The target is a cell wall protein from Xylariomycetidae.

Target sequence: MYAYRMLITTLMVAGAAVTSARSIAPRQFLQDGLACNIARLKIVGALGDTEDSIGQIQDTAVQNAATTGLQKAQGGVKTIAKAIVAGDAPPAAARDQVEAGLTAMGNALSGADTSDQAVVDAQESLDDATQAGQDVVSEC

Starting minibinder sequence: SVKAEFYDDIEKNDPEYAELAGAFFAGVEYTDEQYREFFEVFEERRRRRARRRARRRARRRAR

This is the structural model for those sequences.
């Protein structure tokens, strides 16, 4: 019965909880799950593909509108990255900014002339970015 | 190492994303197998980019 040494358990819980639990500050960058960071890389890559395709769009009005949405989404991604390095939870506003940027790009491309292959290519990579963004929400 | 190969590869091909990958992985140690999964993400992306470029070239010639 007493071979169990269970009497120390209470003291250990009290001592462990009080002070140095917050010492994870030097290790603020807790290991994110593999699936979460895969999703983050996928959206980063897909935004880069979208940027390349948008740069080839012949209709300047479409290109400019899509670029504005792209820059908004990229800004949101950079804000998330900065939060992770600082050990903070990514702000909801940054995720909203990514979503708003993706939506703005979709709107710009939806009215565009699809005989331009660059428009089609941008729509495909934007779909990839949208799917990756959903994965970030579910995995992160 | 696979980690070193991964960062060298993205710095050559996608330098603006190398900084973001570094930020996402800050303070995390992944295994070689996990870095290979990250490699697959970027290799798949390059294959998609290559297919798009090939379609553009083929379309201009077939015109």
């Amino acid at each position: 019965m007493y071979a169990y040494r269970m009497l120390i358990t209470t003291l250990m819980v009290a001592g462990a909880a009080v002070t140095s639990a917050r010492s994870i500050a030097p290790r603020q960058f807790l290991q994110d799950g593999l699936a979460c960071n895969i999703a983050r890389l996928k959206i980063v890559g897909a935004l880069g593909d979208t940027e390349d395709s948008i740069g080839q769009i012949q209709d300047t009005a479409v290109q400019n509108a899509a670029t504005t949405g792209l820059q908004k989404a990229q800004g949101g991604v950079k804000t998330i990255a900065k939060a992770i390095v600082a050990g903070d939870a990514p702000p909801a506003a940054a995720r909203d900014q990514v979503e708003a940027g993706l939506t703005a790009m979709g709107n710009a491309l939806s009215g565009a002339d699809t005989s331009d292959q660059a428009v089609v290519d941008a729509q495909e990579s934007l779909d990839d970015a949208t799917q990756a963004g959903q994965d970030v929400v579910s995995e992160c | 190492s696979v980690k070193a190969e991964f960062y060298d590869d993205i710095e050559k091909n996608d330098p603006e994303y190398a900084e973001l990958a570094g930020a996402f992985f800050a303070g995390v140690e992944y295994t070689d197998e996990q870095y290979r999964e990250f490699f697959e993400v970027f290799e798949e992306r390059r294959r998609r980019r290559a297919r798009r470029r090939a379609r553009r070239r083929a379309r201009r010639r077939a015109r």

All structures and binding outcomes here are calculated, with none measured experimentally.

## Variant 1

What does p.Gly27Leu + p.Arg59Gln do to the starting binder?

Result: The pair is predicted to weaken binding. Binder Gly27 is a loop residue without a lasting contact, while Arg59 hydrogen-bonds to target Gln117 and the Ser115 backbone. The variant cannot be placed reliably, so the cause stays open.

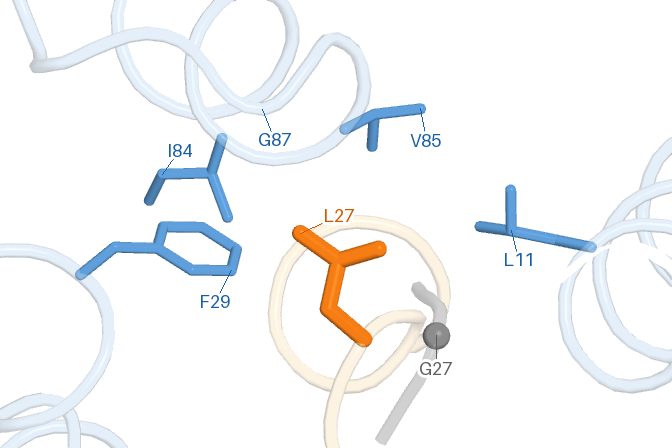
p.Gly27Leu near target Ile84 and Val85, with the old side chain gray, the new one orange and target residues blue. In every panel, a dashed line is a polar contact in that particular model; the description keeps to bonds found in a majority of the models.

## Variant 2

What about p.Phe24Leu + p.Gly27Leu?

Result: The calculation strongly disfavors it. In the binder's second helix, Phe24 rests against target Arg40, Val44, Ala81 and Ile84. A smaller leucine may underfill that site, but the pose is uncertain and Leu27 could also be responsible.

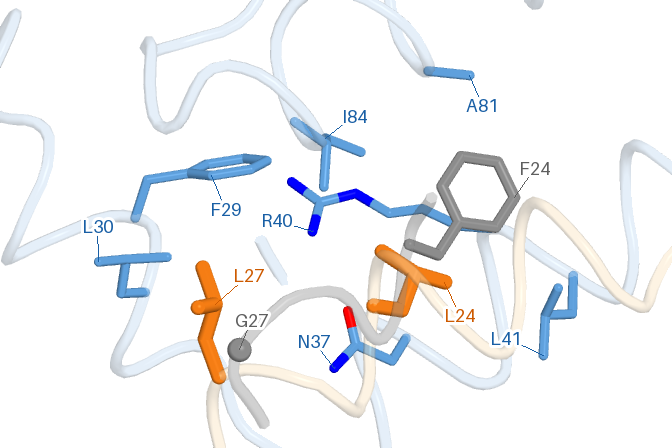
p.Phe24Leu + p.Gly27Leu with target Arg40, Ala81 and Ile84.

## Variant 3

How does p.Leu20Met + p.Glu43Lys fare?

Result: It is predicted to be neutral and is not kept. Binder position 20 trades target Val44 for Lys78 and Ala81, while position 43 makes no lasting contact either way.

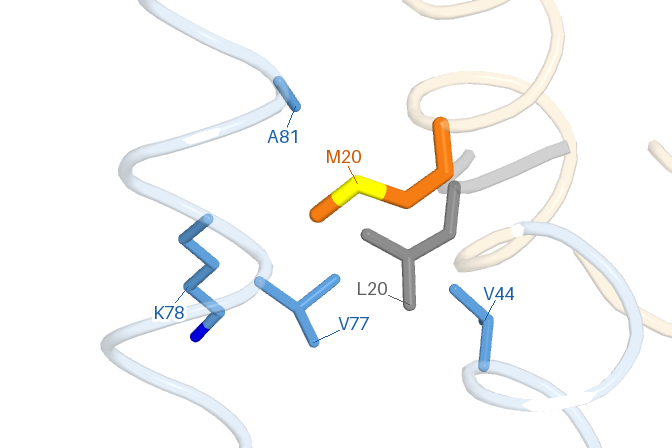
p.Leu20Met with target Val44, Lys78 and Ala81.

## Variant 4

What follows from p.Tyr17Phe + p.Val41Phe?

Result: Binding is predicted to weaken. Binder Tyr17 touches target Val44 and hydrogen-bonds to its backbone; phenylalanine lacks the hydroxyl. Binder Val41 meets target Leu41 and Lys42, where a ring might crowd. Without a dependable pose, both explanations are tentative.

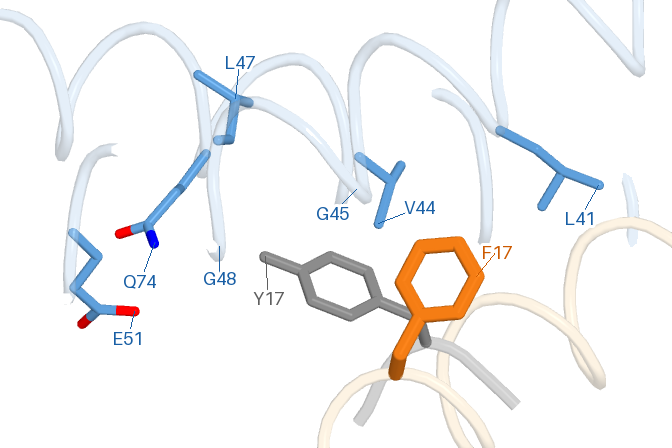
p.Tyr17Phe with target Leu41, Val44 and Gly45.

## Variant 5

How does the binder respond to p.Ala23Val + p.Phe24Leu + p.Arg55His?

Result: The set is predicted to be highly deleterious. Originally, binder Ala23 touches target Ala81, and Arg55 forms salt bridges with target Asp121 and Glu124. Mostly uncharged histidine may replace those poorly, and the Phe24 ring is gone again, but no reliable pose emerges.

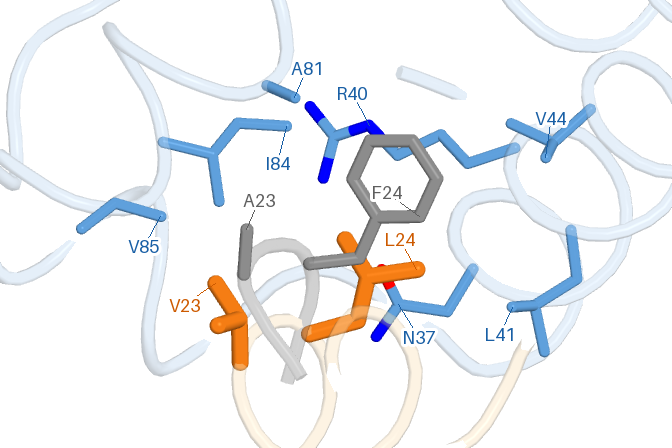
p.Ala23Val + p.Phe24Leu with target Val44, Ala81 and Ile84.

## Variant 6

What happens with p.Gln34Asp + p.Arg45His, both in the third helix?

Result: The calculation favors the pair, which becomes the working design. Binder Asp34 touches target Leu34, as glutamine did. His45 keeps the packing and backbone hydrogen bond at target Gly45 but gives up the Asp49 salt bridge. Binder Arg56 gains a bridge to target Asp52 while Arg49 loses its bridges, so the contacts do not clearly explain the gain.

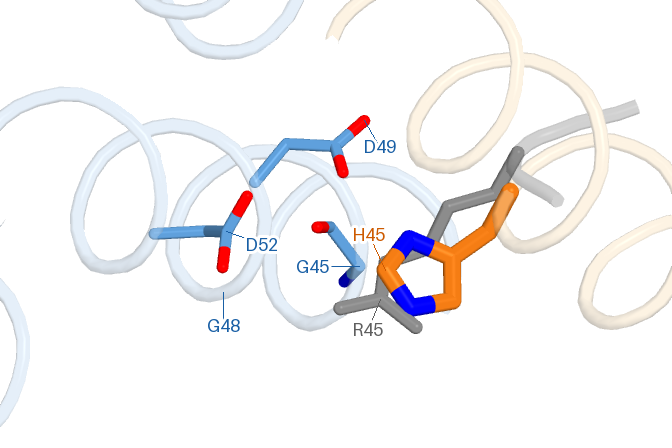
p.Arg45His with target Gly45 and Asp49.

## Variant 7

Where does p.Val28Lys + p.Arg56Asn lead?

Result: It is predicted to strengthen binding and is carried forward. Binder loop residue Val28 only grazes target Asp32, whereas lysine packs against it and forms a salt bridge. Asn56 gives up arginine's bridges to target Asp52 and Asp121. The new charge pair may outweigh that loss, though neither mutation is tested alone.

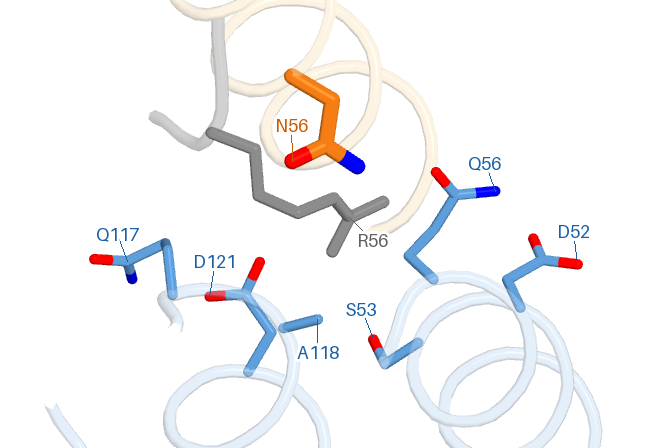
p.Arg56Asn with target Asp52, Gln56 and Asp121.

## Variant 8

What is the effect of p.Tyr17Leu + p.Arg48Gln + p.Arg59Tyr?

Result: The calculation disfavors it. Binder Leu17 keeps target Val44 but loses Leu41 and Gly45, and uncharged Gln48 forfeits salt bridges to target Asp49 and Asp128. A hydrogen bond from Tyr59 to the target's Ser115 backbone apparently cannot compensate.

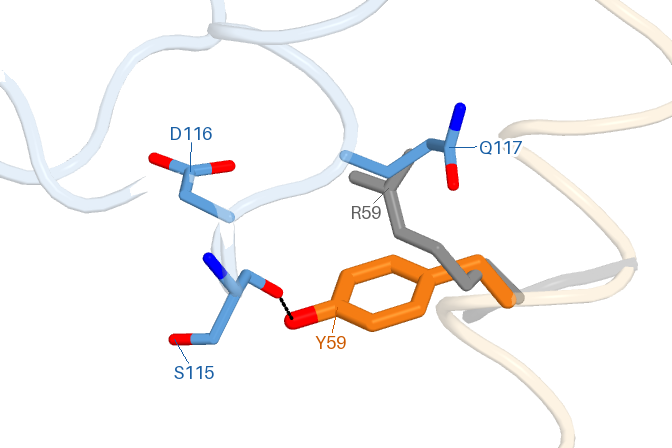
p.Arg59Tyr with target Ser115 and Gln117, the old binder laid onto the new pose.

## Variant 9

How about p.Tyr17Ile + p.Asp34Tyr?

Result: Binding is predicted to weaken sharply. The mutations remove the binder ring lying on target Leu41, Val44 and Gly45, and add bulk beside target Leu34. Either could matter, as the variant's placement is uncertain.

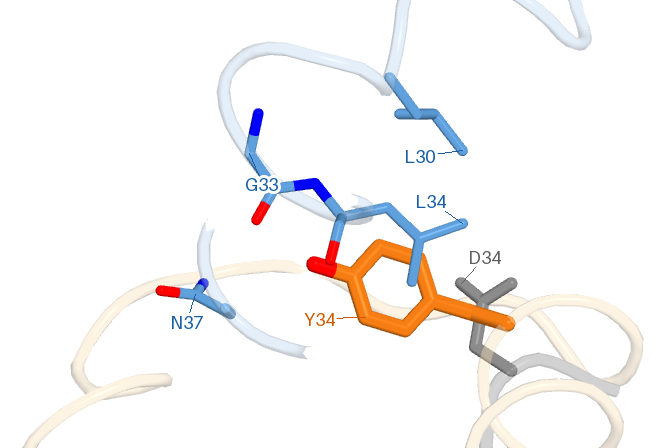
p.Asp34Tyr with target Gly33, Leu34 and Asn37.

## Variant 10

What comes of p.Phe25Gly + p.Val41Ala + p.Arg52His?

Result: It is strongly disfavored by the calculation. In the working design, Phe25 covers target Asn37 and Leu41, Val41 meets target Ile38 and Lys42, and Arg52 bridges target Asp49 and Asp52. No trustworthy pose results, plausibly because nonpolar surface and positive charge are lost together.

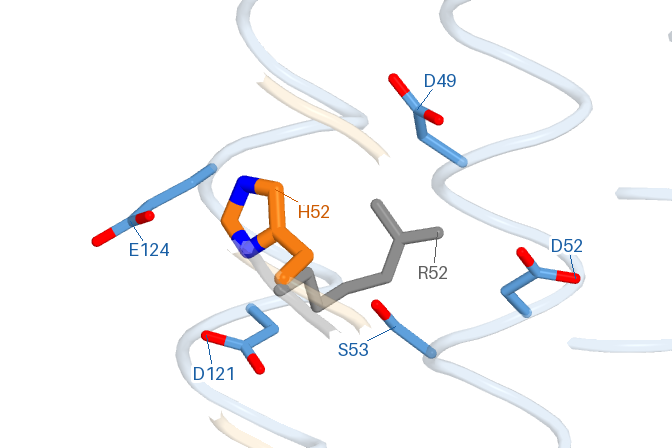
p.Arg52His with target Asp49, Asp52 and Asp121, the variant laid onto the earlier design's pose.

## Variant 11

How does p.Leu20Met + p.Asn56Arg compare with the working design?

Result: It is predicted to be beneficial and is adopted. Binder Met20 holds target Val44 and Val77 and adds Lys78. Restored Arg56 reaches where asparagine hardly does, bridging target Asp52 and Asp121 and hydrogen-bonding to Ser53. Since Met20 appeared in a neutral pair earlier, arginine is the likelier contributor, though this is unproven.

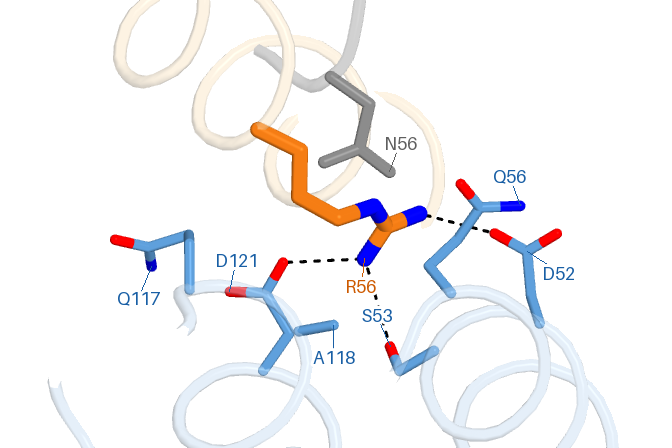
p.Asn56Arg with target Asp52, Ser53 and Asp121.

## Variant 12

What does p.Glu37Ala + p.Phe38Leu bring?

Result: The pair is predicted to be severely deleterious. Binder Ala37 loses glutamate's contact with target Ile38. Binder Leu38 retains target Leu34 and Ile38 but no longer reaches Asn37 or Leu41. Thinning adjacent side chains may loosen this patch.

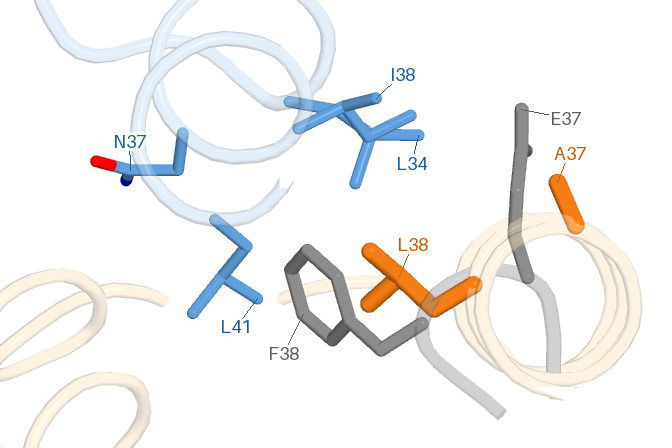
p.Glu37Ala + p.Phe38Leu with target Leu34, Asn37, Ile38 and Leu41.

## Variant 13

And p.Phe38Leu + p.Glu43Leu + p.Arg46Ile?

Result: The calculation favors this set, making it the working design. Binder Leu38 touches only target Leu34, binder Ala21 picks up target Leu41, and positions 43 and 46 still lack lasting contacts. These contacts leave the gain unexplained. Leu38 can evidently be tolerated, casting suspicion on p.Glu37Ala in the previous variant.

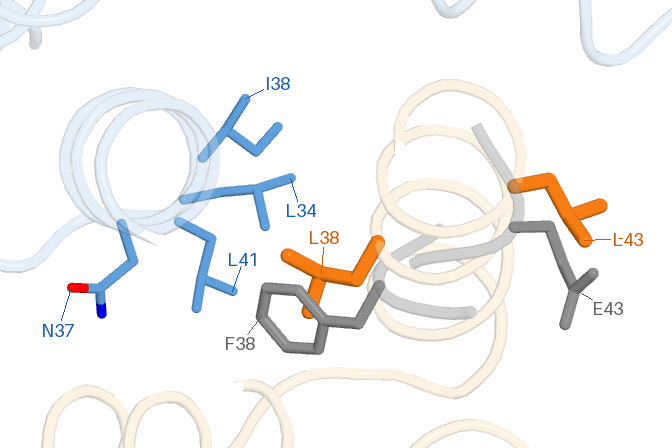
p.Phe38Leu + p.Glu43Leu with target Leu34, Ile38 and Leu41.

## Variant 14

What happens with p.Tyr17Ile + p.Val41Ile + p.Arg55Leu?

Result: Much weaker binding is predicted. Binder Ile17 loses target Leu41, and binder Ile41 loses target Lys42. Nonpolar Leu55 abandons target Gln117 and the salt bridges to Asp121 and Glu124. Each loss may contribute.

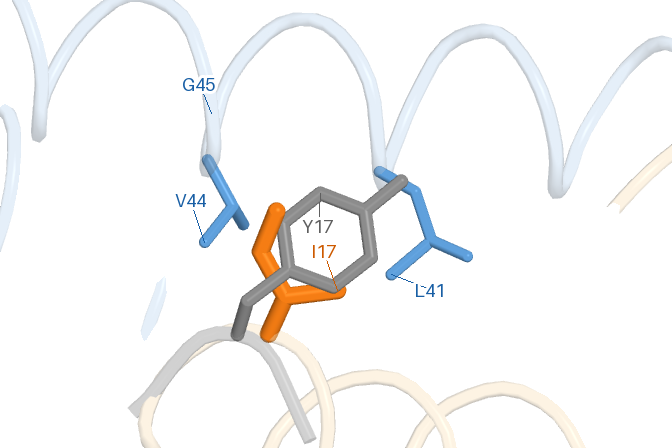
p.Tyr17Ile with target Leu41, Val44 and Gly45.

## Variant 15

How does p.Ala23Ile + p.Phe25Asn fare in the second helix?

Result: It is predicted to be neutral, so the working design stands. Binder Ile23 settles against target Ala81 and Val85, which alanine only brushes. Asn25 loses target Leu41 and scarcely reaches Asn37. The changes may cancel.

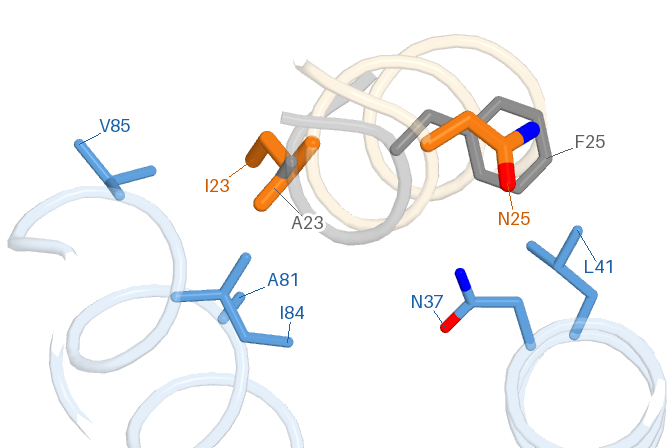
p.Ala23Ile + p.Phe25Asn with target Asn37, Leu41, Ala81 and Val85.

## Variant 16

What follows from p.Ala21His + p.Ala26Ile?

Result: The calculation heavily disfavors it. Binder His21 still touches target Leu41, and loop residue Ile26 adds target Ile84 to Val85. However, binder Lys28 loses target Asp32, and Tyr30 loses its hydrogen bond to target Asn37. The extra bulk may displace the loop.

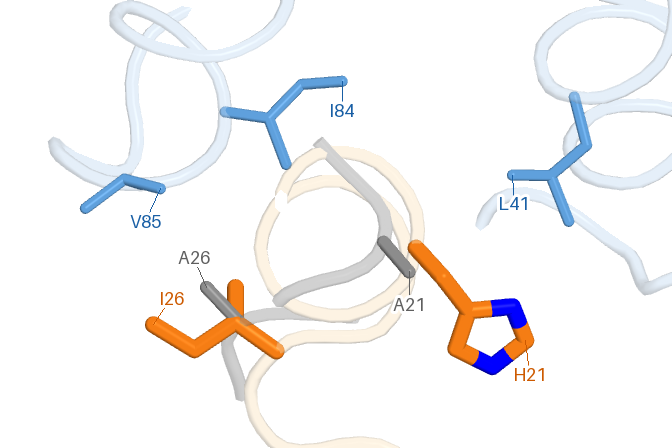
p.Ala21His + p.Ala26Ile with target Leu41, Ile84 and Val85.

## Variant 17

What does p.Asp8Ala + p.Asn13Phe + p.Ala23Ile do?

Result: It is predicted to be deleterious. Binder positions 8 and 13, in the first helix, have no lasting target contact before or after. Ile23 again meets target Ala81 and Val85, while binder Met20 again loses target Val77 and Ala26 loses Val85. Those shifts also occur in the neutral variant 15, so they do not account for the decline.

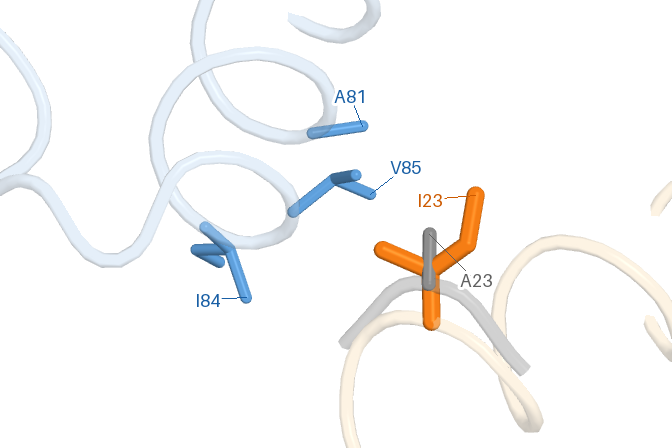
p.Ala23Ile with target Ala81, Ile84 and Val85.

## What the target wants

The best design is variant 13, strongly favored over the start and with a confidently predicted interface. It carries p.Leu20Met + p.Val28Lys + p.Gln34Asp + p.Phe38Leu + p.Glu43Leu + p.Arg45His + p.Arg46Ile.

Final sequence: SVKAEFYDDIEKNDPEYAEMAGAFFAGKEYTDEDYRELFEVFLEHIRRRARRRARRRARRRAR

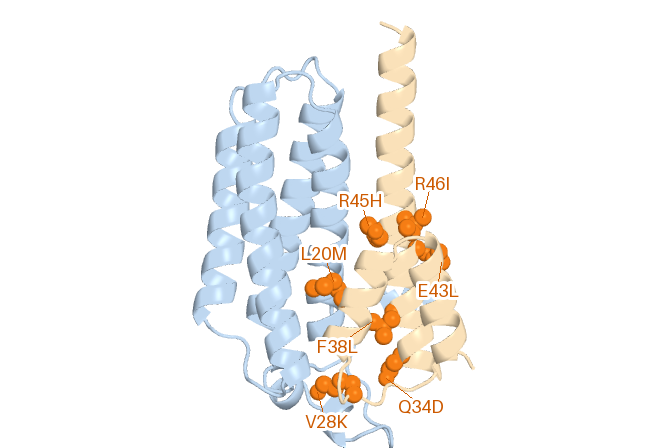
The final complex, with the target pale blue, the binder pale orange and side chains differing from the start as orange spheres.

The predictions favor covering the target's nonpolar surface around Leu41, Val44, Val77 and Ile84 with binder Tyr17, Met20 and Phe24, keeping alanines at 21 and 26. Around the binder's loop, they favor Lys28 beside target Asp32 and Tyr30 hydrogen-bonded to target Asn37. In the third helix, binder Glu37 and Val41 meet target Ile38, leucine suffices at 38, and histidine at 45. Long, positive arginines at binder positions 48, 52, 55 and 56 suit the acidic patch of target Asp49, Asp52, Asp121, Glu124 and Asp128.

They disfavor variants that replace binder Tyr17 or Phe24, remove the charge at 48, 52 or 55, or enlarge positions 21, 26 or 27. Because every variant combines mutations, these preferences for individual positions remain inferences.